Side-chain replacements in a nanobody against a bacterial sulfur carrier

A loop phenylalanine is the most distinctive residue of the site examined on the bacterial molybdopterin synthase sulfur carrier subunit. The site also includes neighbouring strands, a second phenylalanine and a tail ending in two glycines. All structures and outcomes here are model predictions, plausible but untested by experiment.

Target sequence: MKTIKIRYFAMLREETGKDWEDLKTNASNLVELFDELKGLYHFSLPREALRAAVNNSFCDWQEQLVDGSEVVLVPPVAGG

Starting nanobody: EVQLAESGGGLVEPGGSLRLSCAASGRTSDIFMEGWGRQAPGKQRELVATILEDEIELYVDSVKGRFTISRDNAKNTVYLQMNSLKPEDTAVYYCNAEPDIKPHLELESWGQGTQVTVSS

Computed backbone of the complex, before any changes:
């Protein structure tokens, strides 16, 4: 069990009703975390439509989570 | 609507520095994040750095520790300080801005771009 801080932006703020939260989770990576959050909040966007950052660095979805990780979920900003 | 103007590009030797500026005008009170992307020849445009309305700075790994994004709200200007430049940083650099609660996905808040060339 670890505690992480998650920040939400744009549509994700609307869907969660939160700017941020501290979440206690057993998720080991961002894929597991997103699946947990999608179950809680029923996000309309799939994981593939978002970018993720951990501790101020954009990363892939297999990035490992440790206690105290700061996660940011960012909607798409540019076509790619 | 927001209008963006990039400046500060140029030719620099490896290890050198440049500071890019992005002046925003128009309806700037709704911007909640701004960023820099770049496009090297023959490659897709990639995100480089983002500054969110909470002043959270996010970077791609290849530039973290070398580039710094910042904002001067009094001037409606976002900067990208680029240090320790490498030939791999050669690209056209674009700034963008995302207005309000429902950002326009992948849409058209990019400027015209400024060329950065790192070469001896």
């Amino acid at each position: 069990m670890k505690t992480i801080k998650i920040r939400y932006f744009a549509m994700l703020r609307e869907e969660t009703g939160k700017d941020w939260e501290d979440l206690k989770t057993n998720a080991s990576n961002l894929v597991e975390l997103f699946d947990e959050l999608k179950g809680l909040y029923h996000f309309s966007l799939p994981r593939e439509a978002l970018r993720a950052a951990v501790n101020n660095s954009f990363c892939d979805w297999q990035e490992q989570l440790v206690d105290g990780s700061e996660v940011v979920l960012v909607p798409p900003v540019a076509g790619g | 609507e927001v209008q963006l103007a990039e400046s500060g590009g140029g030719l620099v030797e490896p290890g050198g520095s440049l500071r890019l500026s992005c002046a925003a005008s128009g309806r700037t009170s709704d911007i909640f994040m701004e960023g820099w992307g770049r496009q090297a020849p023959g490659k897709q445009r990639e995100l480089v750095a983002t500054i969110l309305e909470d002043e959270i700075e996010l970077y791609v790994d290849s530039v973290k520790g070398r580039f710094t994004i910042s904002r001067d709200n009094a001037k409606n200007t976002v900067y990208l300080q680029m240090n320790s430049l490498k030939p791999e940083d050669t690209a056209v650099y674009y700034c963008n801005a995302e207005p309000d609660i429902k950002p326009h996905l992948e849409l058209e808040s990019w400027g015209q771009g400024t060329q950065v060339t790192v070469s001896s």

Numbering runs sequentially along each chain, and residues belong to the nanobody unless assigned to the target. Initially, CDR2 and the adjoining framework gathered around target Phe58, while CDR1 and CDR3 reached target Ala10 and the tail. Each step was compared with the parent sequence, the best design up to that point.

Step 1 made the replacements I56L, L58I, I101L and E106N, and the ranking was essentially unchanged. In CDR2, Ile58 kept the leucine's contacts with target Ala53, Phe58 and Val72, suggesting that either isomer fitted, whereas Leu56 only grazed target Arg7. The pose shifted, and Asn106 lost the contact with target Ala78. The parent sequence was retained.

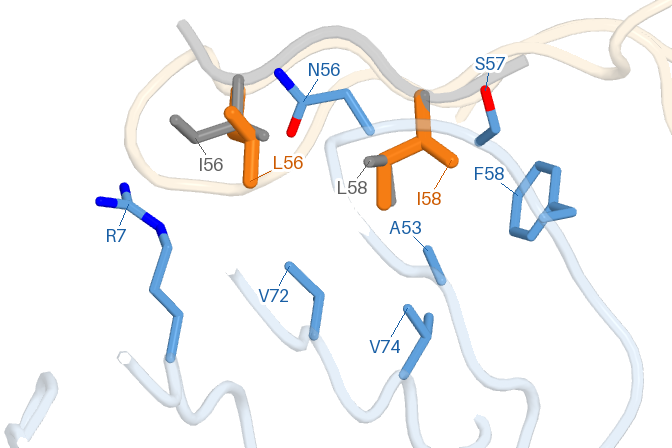
L58I and I56L near target Arg7, Ala53, Phe58 and Val72, with old side chains gray, new ones orange and target residues blue. Here and below, any dashes link polar atoms that lie close in one sampled model; the text goes by what most predictions agree on, which may be fewer bonds.

Step 2 combined I56N, Y59F and I101Q, which ranked lower and were dropped. No reliable pose emerged. Tyr59 had hydrogen-bonded to target Asn56 and Phe58 through its backbone, which phenylalanine shares, so a polar asparagine replacing Ile56 against target Arg7 may have mattered more.

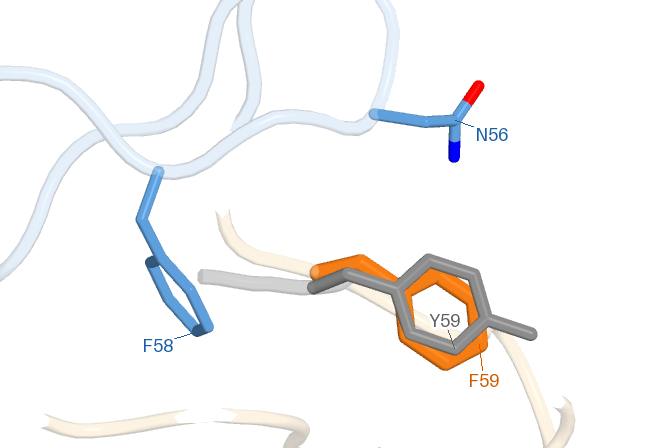
Y59F with target Asn56 and Phe58.

In step 3, F32I, L52F, D54F and I56L were predicted to diminish binding and were discarded. The model could not place this variant with confidence. Possible causes included removing the CDR1 ring from target Ala10, crowding target Phe9 at position 52, and losing the Asp54 salt bridge to target Arg13.

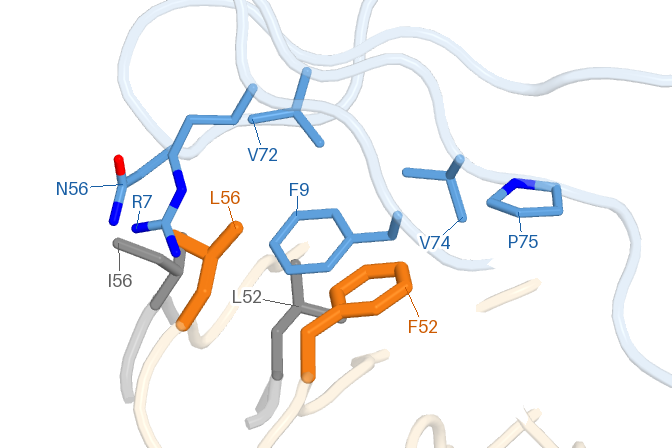
I56L and L52F near target Arg7, Phe9 and Val72.

Step 4 introduced F32Y and E34M in CDR1, a pair expected to enhance affinity. Tyr32 lay against target Phe9 as well as Ala10, plausibly extending the aromatic packing, while position 34 had no lasting contact before or after. The Asp54 salt bridge and a hydrogen bond from Asp61 to target Ser57 disappeared. This variant became the parent sequence.

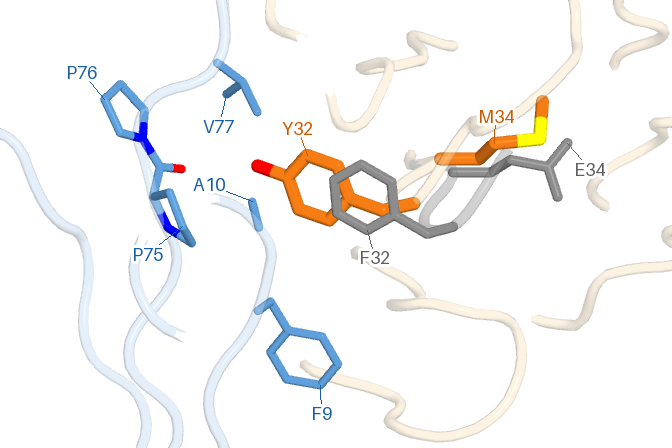
F32Y and E34M near target Phe9, Ala10 and Val77.

Step 5, E57R with H104R, left predicted binding about the same and was not adopted. Arg57 merely brushed target Asn56, whose backbone the glutamate had hydrogen-bonded, and position 104 stayed clear of the target. That hydrogen bond therefore appeared dispensable.

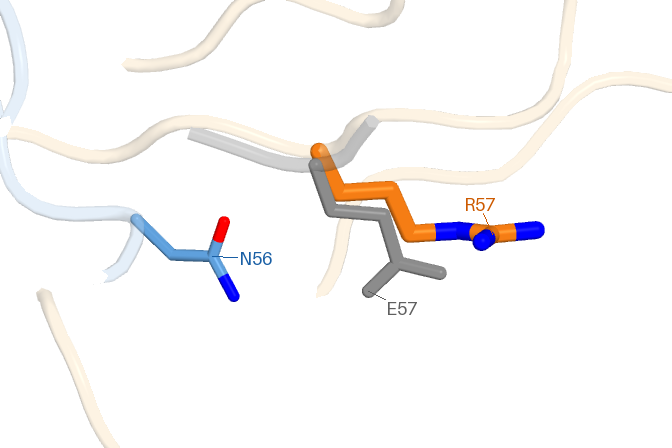
E57R beside target Asn56.

The replacements in step 6 were E98Q, H104R and E106I, all in CDR3; together they ranked higher and were carried forward. Gln98 gave up the glutamate's packing on target Val77 and its hydrogen bond to the target Ala78 backbone, while Pro103 gained contact with target Met11. Positions 104 and 106 made no stable contact. Shedding acidic groups near the largely nonpolar tail may have helped, although the contacts did not establish this.

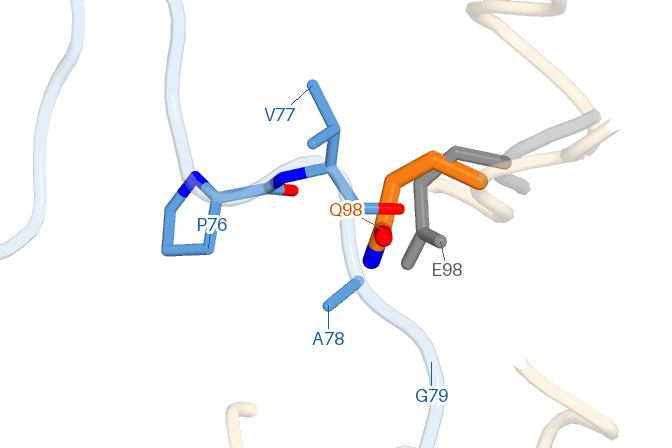
E98Q with target Pro76, Val77, Ala78 and Gly79.

In step 7, Y32V, L58T and L107K were expected to reduce affinity sharply and were rejected. No dependable pose remained. Valine removed the ring next to target Phe9, threonine put a short polar group in the mostly hydrophobic patch of target Ala53, Phe58 and Val72, and lysine brought charge to a position that had touched target Gly79. Any could have contributed.

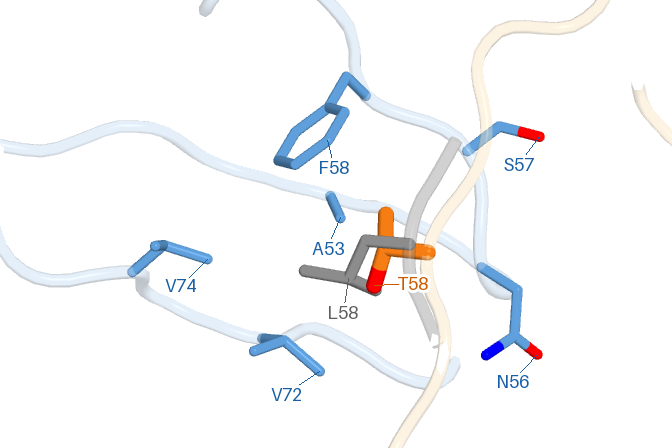
L58T near target Ala53, Asn56, Phe58 and Val72.

Step 8 tested Y32W, L58Y, Y59S and L105M, which ranked far lower and were also set aside. The pose was again uncertain. Larger rings may have overfilled the spaces beside target Phe9 and Phe58, and serine may have supported the bonded backbone at position 59 less well than tyrosine.

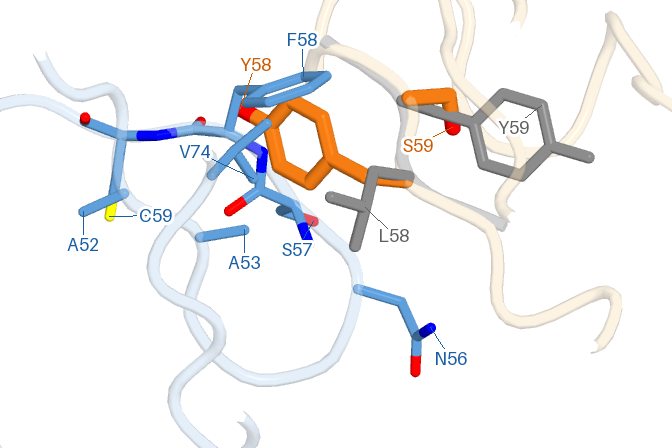
L58Y and Y59S overlaid on the parent pose, near target Ala53, Asn56 and Phe58.

Step 9 brought together M33G, E53S, E57R and D100L, and was predicted to boost binding. Gly33 relinquished target Val74 and Val77, and Ser53 lost both target Phe9 and the salt bridge to target Arg13. However, Leu100 removed a negative charge near target Glu14, and in a shifted pose Ala97 formed a backbone hydrogen bond with target Ala78. Reduced repulsion and more room for the tail were both plausible explanations. All four replacements entered the parent sequence.

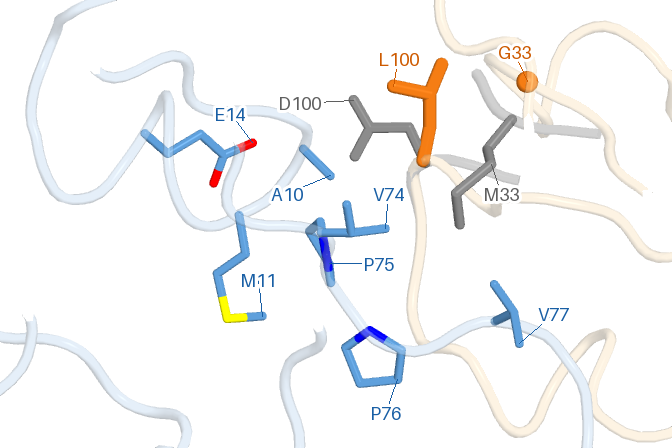
M33G and D100L near target Ala10, Glu14, Val74 and Val77.

With T28I, I56T and I101V, step 10 ranked much lower and was not kept. Ile56 had packed against target Arg7 and Phe9; threonine offered a hydrogen bond to the arginine instead. The backbone bond from Ala97 to the tail was also lost. Positions 28 and 101 had no lasting contacts, which pointed tentatively to position 56.

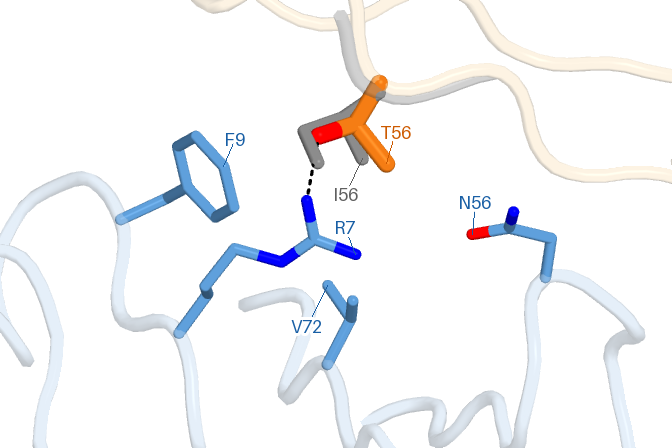
I56T with target Arg7, Phe9, Asn56 and Val72.

Step 11 comprised E55G, I56T and L107E, which were predicted to diminish binding greatly and were discarded. Thr56 scarcely reached target Arg7, Glu107 lost the leucine's light contact with the tail, and the Ala97 bond was absent. New links from Tyr32 to target Pro75 and from Asp54 to target Arg7 apparently did not compensate.

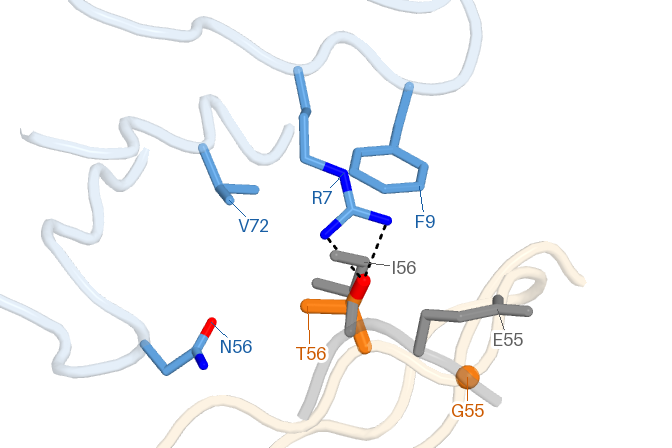
I56T and E55G near target Arg7 and Phe9.

In step 12, T28I, E55G and I56T likewise ranked far below the parent sequence, which stood. Positions 28 and 55 stayed off the target, and Thr56 made only glancing contacts. Asp54 settled against target Phe9, probably a poor substitute for a hydrocarbon side chain, and the Ala97 bond was again missing.

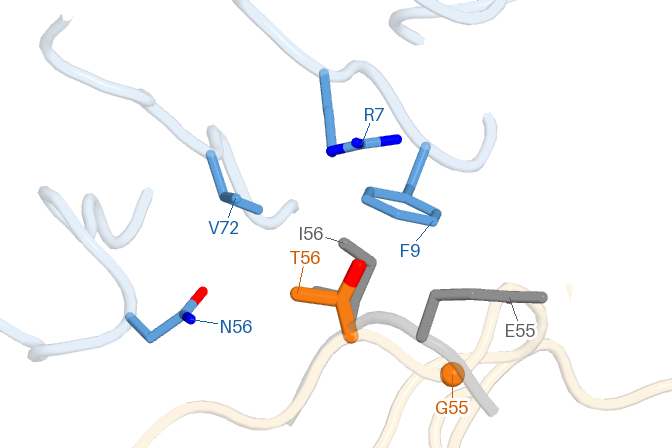
I56T and E55G with target Arg7, Phe9, Asn56 and Val72.

Step 13 paired I56T with E108S; a large reduction in affinity was expected, and neither was retained. Thr56 both packed against and hydrogen-bonded to target Arg7, but no longer covered target Phe9. Ser108 lost a marginal contact with target Ala78, and the Ala97 bond did not form.

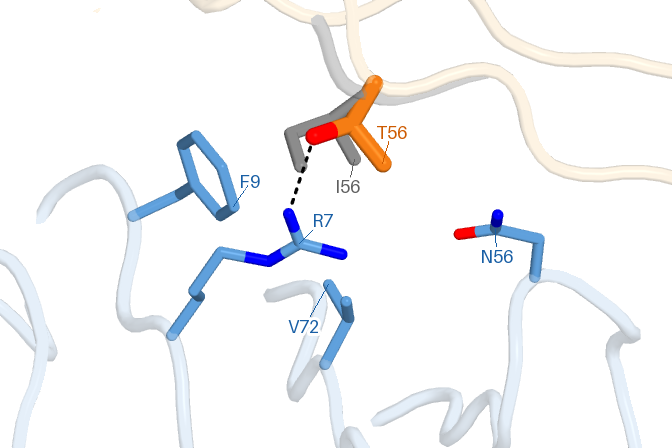
I56T beside target Arg7 and Phe9.

For step 14, L58V, Y59I and P99F were predicted to diminish binding severely and were dropped. No convincing pose was found. Valine may have been too short to span target Ala53, Phe58 and Val72, isoleucine may have disturbed the backbone pairing at position 59, and phenylalanine replaced a rigid CDR3 proline that had rested on target Val77.

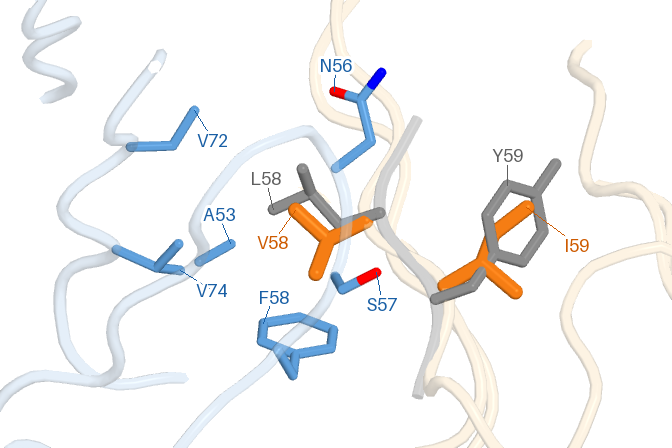
L58V and Y59I overlaid on the parent pose, near target Ala53, Asn56, Phe58 and Val72.

Step 15, I56T with L107E, ranked far lower and was rejected. Thr56 hydrogen-bonded to target Arg7 and Glu107 left the tail, but this time the Ala97 bond survived. I56T had now accompanied large losses with several different partners, suggesting that nonpolar packing across target Arg7 and Phe9 was worth more than a hydrogen bond.

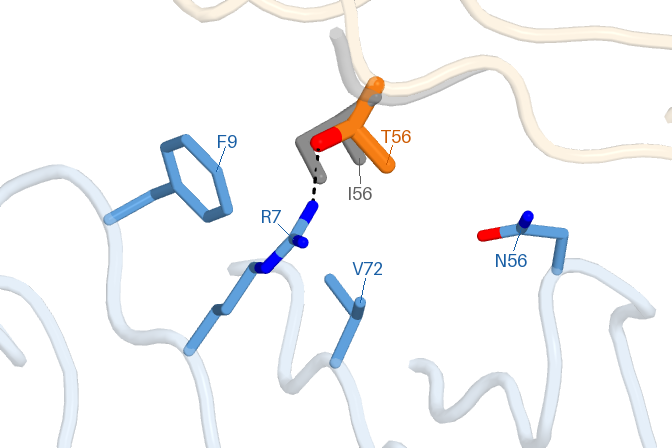
I56T near target Arg7, Phe9 and Val72.

In step 16, T28I, T50S and S109G were expected to enhance affinity and gave a new parent sequence. Ser50 in CDR2 touched target Phe58 as threonine had, and the other two positions remained out of contact. The contacts did not explain the gain, though losing a methyl group may have eased the fit around the ring.

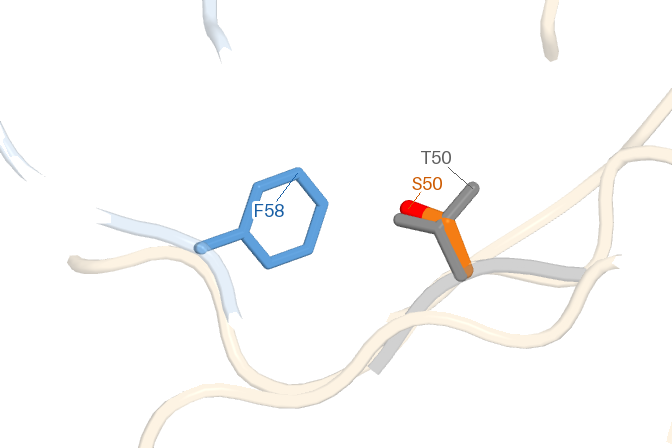
T50S beside target Phe58.

Step 17 applied D30N, S50T and P99R, which were predicted to diminish binding markedly and were not adopted. Arg99 lost the proline's packing on target Val77, and in the shifted pose framework Arg45 and Tyr94 parted from target Gly80. Thr50 still touched target Phe58, and Asn30 made no contact. A loosened hold on the tail seemed to outweigh the restored salt bridge between Asp54 and target Arg13.

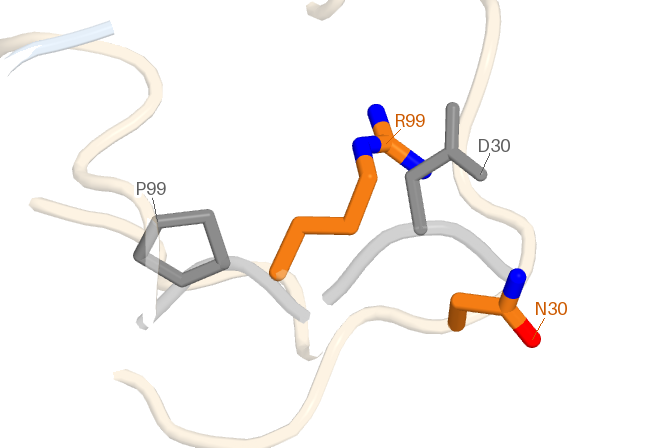
P99R and D30N, with the old binder overlaid on the new pose and no target residue close enough to draw.

The CDR2 replacements S50A, I56M, R57I and L58F in step 18 ranked much lower and were discarded. The variant had no trustworthy pose. As with tyrosine earlier, a ring at nanobody position 58 may have crowded target Phe58, while flexible methionine may have fitted target Arg7 and Phe9 less snugly than isoleucine.

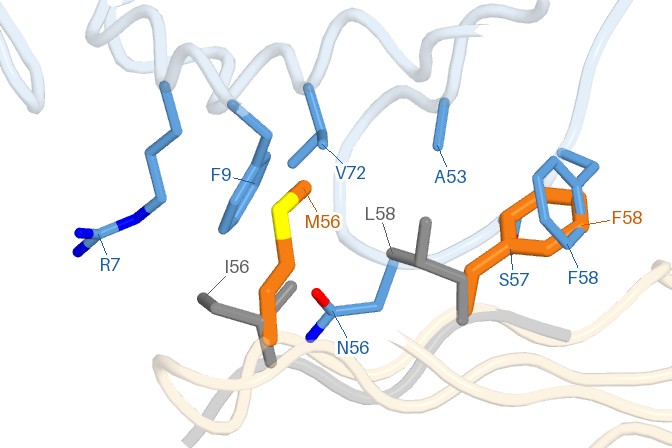
L58F and I56M overlaid on the parent pose, near target Arg7, Phe9, Phe58 and Val72.

Step 19 combined S50T and I101V, which were expected to reduce affinity and were left out. Thr50 retained contact with target Phe58, and position 101 was off the target in both forms. The result agreed with a preference for serine at position 50, although no variant isolated that replacement.

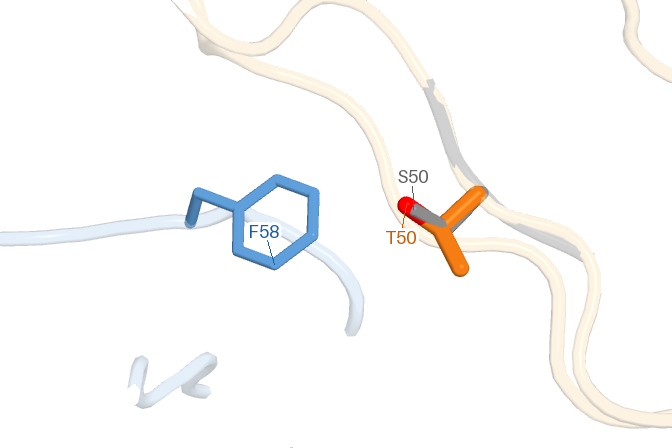
S50T beside target Phe58.

The best design came from step 16 and accumulated the replacements of steps 4, 6, 9 and 16. It ranked far higher than the start, and its interface was predicted with confidence.

Final nanobody: EVQLAESGGGLVEPGGSLRLSCAASGRISDIYGMGWGRQAPGKQRELVASILSDEIRLYVDSVKGRFTISRDNAKNTVYLQMNSLKPEDTAVYYCNAQPLIKPRLILEGWGQGTQVTVSS

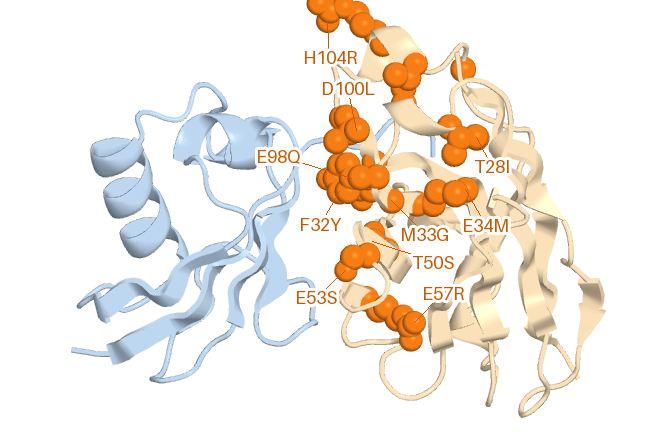
The final complex, with the target pale blue, the binder pale orange and side chains differing from the start as orange spheres.

Overall, the predictions favored three areas of contact. Target Phe58 was surrounded by Leu47, Ser50, Leu58 and Val60, with the Tyr59 backbone, Asp61 and Lys64 hydrogen-bonding to the same loop. Here a small residue at position 50 and leucine, or possibly isoleucine, at position 58 were preferred. Target Phe9 was covered by Tyr32, Leu52 and Ile56, favoring a single aromatic ring at position 32 and a branched hydrophobe at position 56. The target tail paired with the backbone of Cys95 and Ala97 and lay against Asn96, Pro99, Pro103, Ile106, Leu107 and framework Arg45, Tyr94 and Trp110, favoring mostly uncharged CDR3 side chains.

The predictions argued most consistently against threonine at position 56. Because replacements came in groups, the case was less direct against shorter or aromatic residues at position 58, loss of Tyr32, Tyr59 or Pro99, charge at position 107, and an acid near target Glu14. Salt bridges to target Arg13 appeared expendable, with nonpolar packing and backbone pairing carrying the modelled interface.